# Recognition of ThiS by a nanobody

A surface that mixes aromatic rings, charged side chains and exposed backbone poses a chemical problem: a binder must cover the nonpolar parts without leaving buried polar groups unpaired. A nanobody faced such a site on the thiamine biosynthesis protein ThiS from Planctomycetaceae. Every structure and effect on binding described here was computed, not measured.

Target: MPRVCFTPNLQKLIEIHEYSVQGETVAAALDEVFARQPELRSYILDDQKRLRRHINIFLDGELARGTEPLKTPVGMDTEIYVMQALSGG

Starting nanobody: QVQLVESGGGLVQAGGSLRLSCAASGSTDGTIFIGWYRQAPGKQRELVAAIVGYDYLDYADSVKGRFTISRDNAKNTVYLQMNSLKPGDTAVYYCNLWRRLRGISEDYWGQGTQVTVSS

Predicted starting complex, target first:
Amino acid sequence: MPRVCFTPNLQKLIEIHEYSVQGETVAAALDEVFARQPELRSYILDDQKRLRRHINIFLDGELARGTEPLKTPVGMDTEIYVMQALSGG
Amino acid sequence: QVQLVESGGGLVQAGGSLRLSCAASGSTDGTIFIGWYRQAPGKQRELVAAIVGYDYLDYADSVKGRFTISRDNAKNTVYLQMNSLKPGDTAVYYCNLWRRLRGISEDYWGQGTQVTVSS
């Protein structure tokens, strides 16, 4: 099953920071996390369901680059890491 | 189990440089996040530099351009090069390693090393 893990600089904000999910994209995987902890949605996504600009997604150790990281496909063994970036850009 | 040992702290004049080291003992397989935090007296611990995944580097705005995080995988050691030091950089600096191995997440911290920047 794909997993969603939050890096240490986000873990101070949540008690449970690792989730097993079944989504086939980053977006679907995150939606399963938000169903279990709805308070995370506004921290990770804006009102239009886009990643907030200070949130980075890593897939198996590689930064998901491009204009639409949320549409990136994930496999059965993919580890999705969610990190708050330190700098504004 | 991983143990982290920081070194390289000390007393330095403003404008000077120090290089901190964080030596890891044991297997570091599965490392996702390596970070340097600092905590000044009366303040909350703050992350100042990190390596995420393979080689993504990130820095707090207060240290960007002055501090450089790097690692030497052969020595299992992470470095923080601190240049143009200011009195406001005075703090205990901690190394942090977070890994995920065989479905288990583990969080490791060093004991810290003191950095004091005199004016």

Numbering is sequential along each chain and follows no antibody scheme. Each round altered the parent sequence, the best design up to that point.

## The target's tail and short helix

Round 1 changed Y to W at position 59 in CDR2, and predicted affinity fell. The tyrosine had grazed L86 and S87 in the target's tail. The larger ring may have fitted poorly, but the variant could not be placed reliably and was dropped.

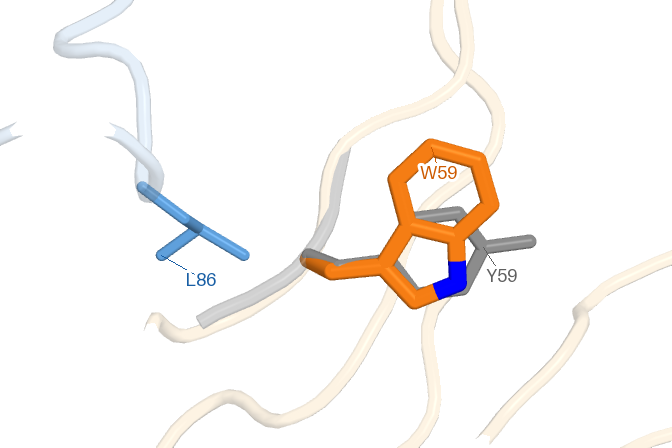
Y to W at position 59 near target L86, with the old side chain gray, the new orange and the target blue. The close-ups each come from a single predicted structure, whose polar contacts are dashed; a bond that most other predictions lack is treated as absent in the text.

Round 2, N to L at position 96 in CDR3, left computed binding about level. Leucine rested against target P8, which asparagine had only brushed, and binder D58 gained contact with target M83. The added contact brought no clear benefit, and the parent sequence stood.

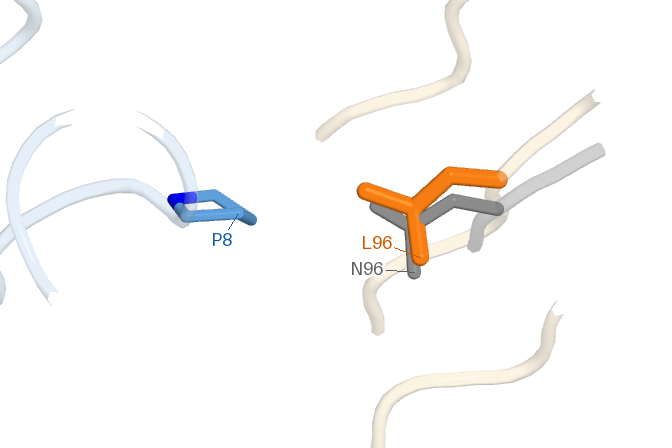
N to L at position 96, beside target P8.

With Y to G at position 59, round 3 was predicted to bind far more weakly and was discarded. No dependable pose emerged. Tyrosine's light contact with the tail hardly explained this; since enlarging and removing the ring both hurt, it may have supported the nanobody's own structure.

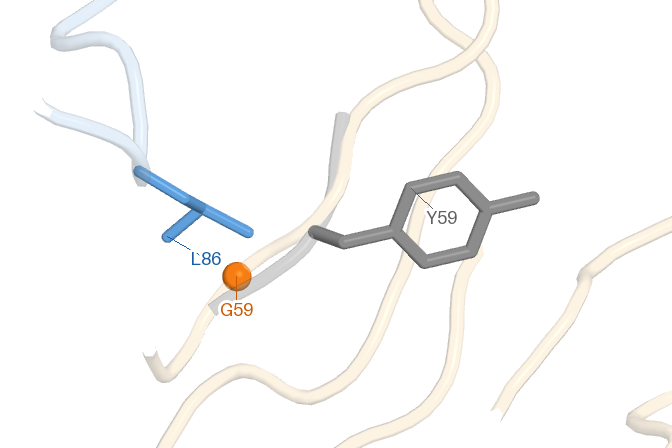
Y to G at position 59, laid onto the earlier pose near target L86.

## The acidic loop and the aromatic face

Round 4 changed Y to R at position 54 in CDR2, with little effect on predicted affinity. The backbone hydrogen bond to target G61 survived, while packing against target G61 and E62 gave way to a salt bridge with E62. The trade appeared even, and tyrosine stayed.

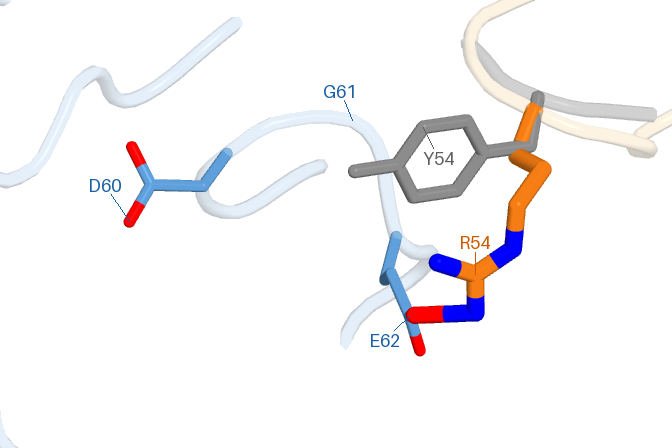
Y to R at position 54, with target D60, G61 and E62.

Round 5 combined I to F at position 32 in CDR1 with S to Q at position 105 in CDR3, and computed binding went up. Isoleucine had reached only target Y81, whereas phenylalanine also met T7 and F58, a broad ring plausibly suiting this aromatic patch. Position 105 moved its hydrogen bond from target E18 to Q11.

Binder R100 gained contact with target Y81, while binder F33, L47 and Y56 lost their respective links to target P8, N9 and N56. Neither change could be credited alone, and both entered the parent sequence.

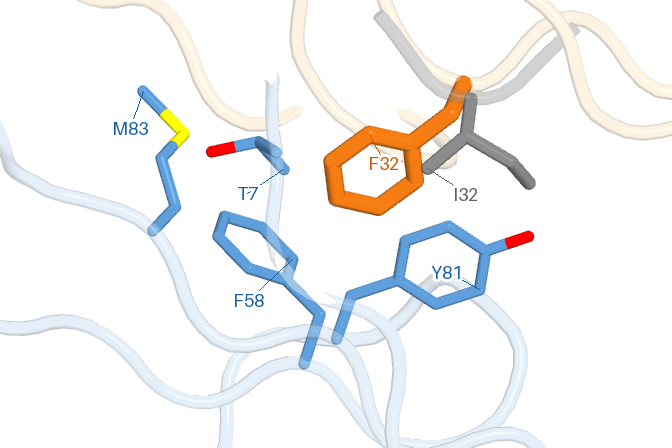
I to F at position 32, with target T7, F58, Y81 and M83.

Round 6 repeated Y to R at position 54 on this new background, and the prediction scarcely moved. Arginine formed a salt bridge with target E62 and kept the backbone bond to G61, but gave up tyrosine's hydrogen bond to the D60 backbone and some packing. It was not retained.

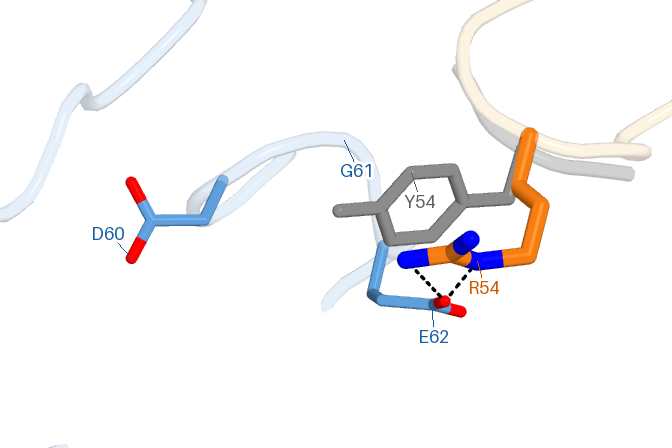
Y to R at position 54, beside target D60, G61 and E62.

Round 7 paired W to F at position 98 in CDR3 with Q to S at position 105, and came out behind in the prediction. The smaller ring held target P8 and Y81 but lost T7, while serine bonded to target E18 instead of Q11. Contacts gained elsewhere, with target N9, N56 and M83, did not compensate. Either change might have been responsible, and neither was kept.

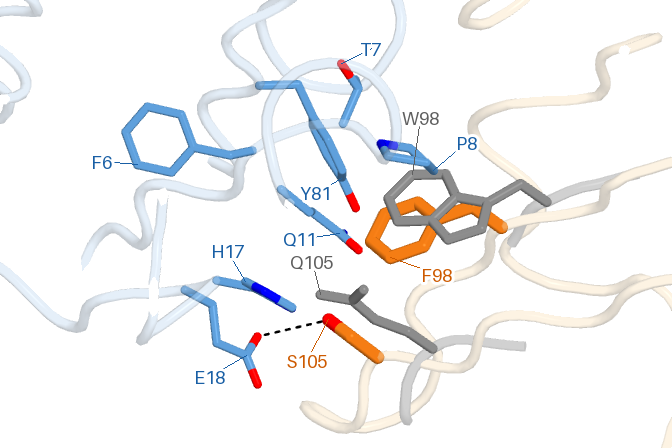
W to F at position 98 and Q to S at position 105, with target T7, P8, Q11, E18 and Y81.

In round 8, F to I at position 32 and I to V at position 34 made the nanobody less likely to bind, by the model. Position 32 lost target T7 and F58, and binder R100 lost packing against target E18. Position 34 had no lasting target contact in either form, so the missing ring seemed the likelier cause, though an internal effect of valine remained possible. Both were dropped.

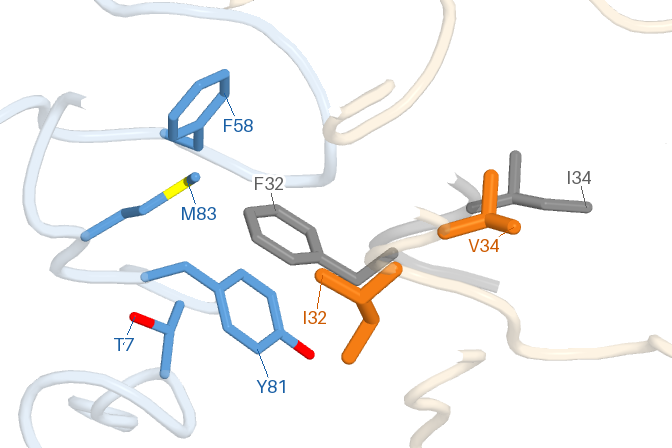
F to I at position 32 and I to V at position 34, with target T7, F58, Y81 and M83.

Round 9 joined D to S at position 29 in CDR1 with Y to R at position 54, and predicted affinity held steady. Neither residue at position 29 engaged the target consistently. Of tyrosine's contacts with target D60, G61 and E62, arginine preserved only the backbone bond to G61, suggesting that this side chain mattered little. The parent sequence remained.

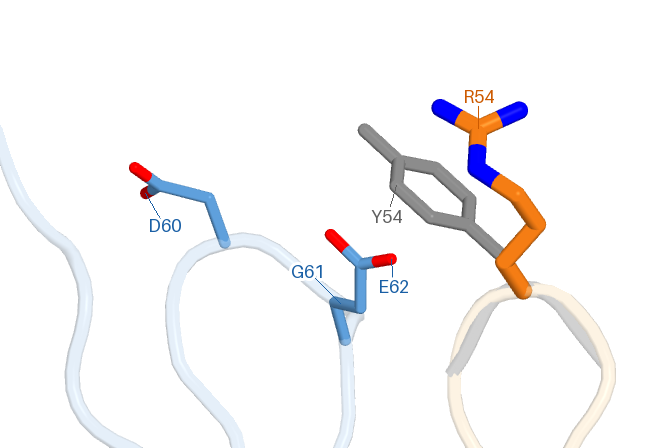
Y to R at position 54, near target D60, G61 and E62.

## The nonpolar patch and its surroundings

After F to L at position 33 in CDR1, round 10 was predicted to bind more tightly. Phenylalanine had no persistent target contact in the parent sequence, whereas leucine just reached target M83. Binder D58 also gained contact with target A85, and binder D61 a hydrogen bond to the target's G88 backbone. The smaller nonpolar residue perhaps let the surfaces settle together, and it was carried forward.

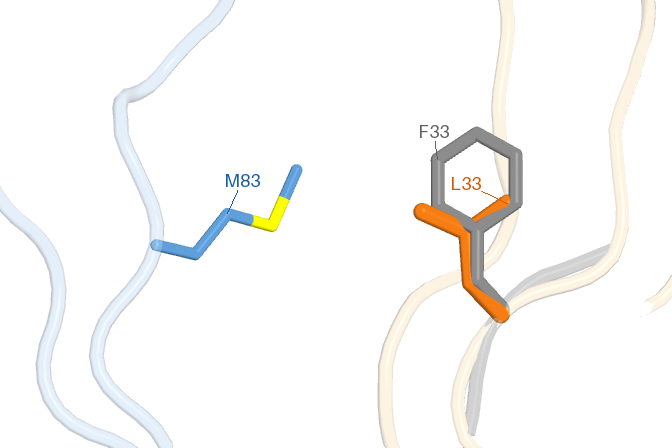
F to L at position 33, beside target M83.

Round 11 changed R to D at position 102 in CDR3, leaving computed binding much as before. Neither residue made a stable target contact, which probably explained why charge reversal was tolerated. Arginine stayed.

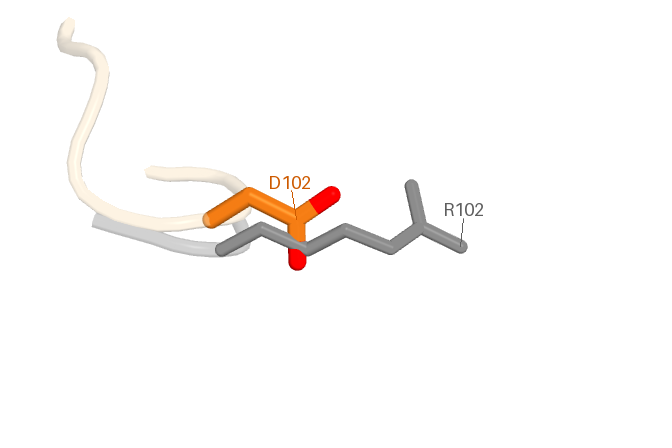
R to D at position 102, with no target residue close enough to draw.

Round 12 brought F to E at position 32 and Y to M at position 59, and predicted affinity fell sharply. The variant had no trustworthy pose and was set aside. A carboxylate would be costly to bury where phenylalanine had met target T7, F58 and Y81, but other replacements of binder Y59 had hurt on their own, so the blame could not be divided.

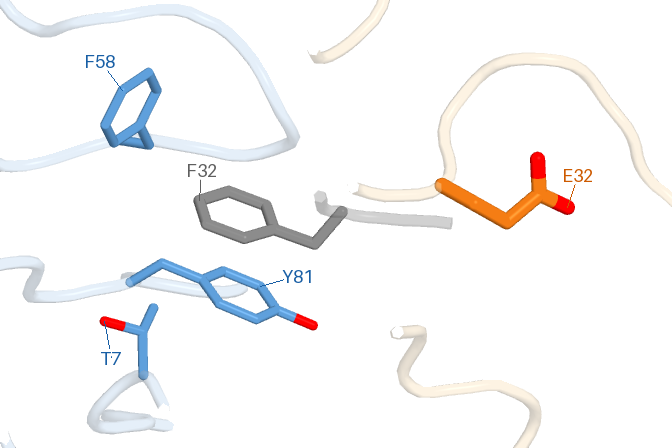
F to E at position 32, laid onto the earlier pose with target T7, F58 and Y81.

## The polar edges

Y to F at position 54, in round 13, came out about even in the prediction. The backbone bond to target G61 persisted and the ring added contact with D60, G61 and E62, while binder D58 lost target A85. The hydroxyl appeared dispensable, though tyrosine was retained.

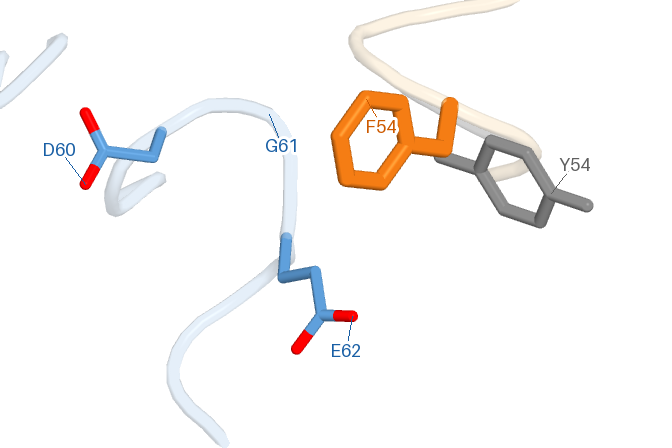
Y to F at position 54, with target D60, G61 and E62.

Round 14 combined G to D at position 53 in CDR2 with R to K at position 100 in CDR3, and computed binding went down steeply. Lysine, like arginine, lay near the target's positive R3 and formed salt bridges with E18 and E79, but it lost packing against C5, E18 and Y81. Binder W98 picked up target C5.

Where glycine had skimmed target F58 and G61, aspartate pressed against G61, and binder Y54 lost its backbone bond there. Crowding of that loop, loss of arginine's flat guanidinium group, or both could have been responsible. Neither change was kept.

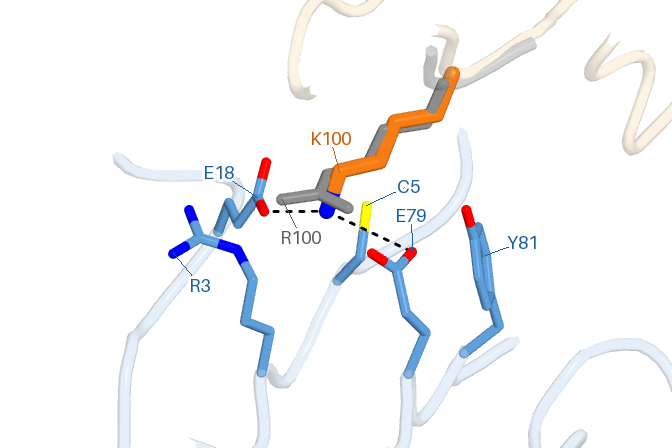
R to K at position 100, with target R3, C5, E18, E79 and Y81.

Round 15, G to S at position 103 in CDR3, made no appreciable difference to predicted affinity. Glycine had lightly touched target E18, and serine added only a glancing contact with R3. Glycine remained.

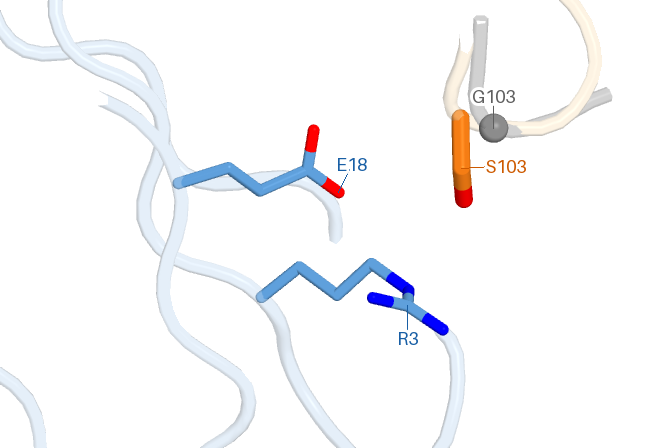
G to S at position 103, near target R3 and E18.

Round 16 changed D to G at position 55 in CDR2, and predicted affinity rose. Neither residue held a steady target contact, although binder L33 now sat more firmly against target M83. Removing a charge or freeing the backbone may have helped indirectly, but the contacts did not establish why. The change was kept.

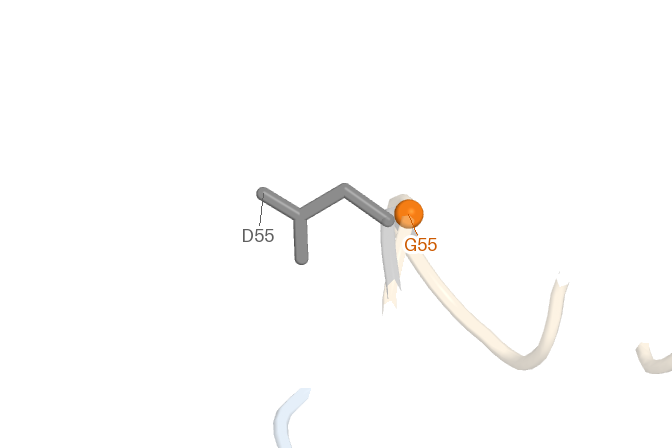
D to G at position 55, with no target residue close enough to draw.

## The whole interface

The round 16 design was the best overall and came out far ahead of the start in the prediction. It carried F32, L33, G55 and Q105, and its interface was modelled with confidence.

Final nanobody: QVQLVESGGGLVQAGGSLRLSCAASGSTDGTFLIGWYRQAPGKQRELVAAIVGYGYLDYADSVKGRFTISRDNAKNTVYLQMNSLKPGDTAVYYCNLWRRLRGIQEDYWGQGTQVTVSS

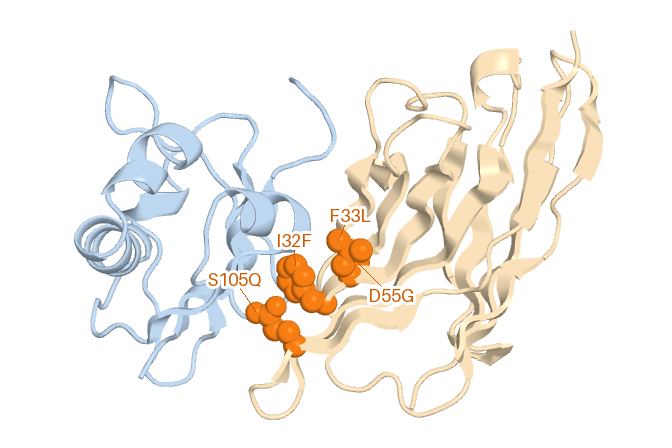
The final complex, with the target pale blue, the binder pale orange and side chains differing from the start as orange spheres.

The predictions favored nonpolar cover for the target's central face: aromatic binder residues F32 and W98 over target T7, P8, F58 and Y81, the smaller L33 against target M83, and binder V52 and Y56 around target F58. At one edge, binder R100 combined packing with salt bridges to target E18 and E79, and binder Q105 hydrogen-bonded to target Q11 and E18. Binder D58, Y59, D61 and K64 held the target's tail through hydrogen bonds. Binder position 54 paired its backbone with target G61 and accepted Y, F or R, while glycine was preferred to aspartate at 55.

The predictions argued against replacing binder Y59. Less certainly, because these changes came in pairs, they disfavored a smaller or charged residue at 32, aspartate at 53, a smaller ring at 98 and lysine at 100.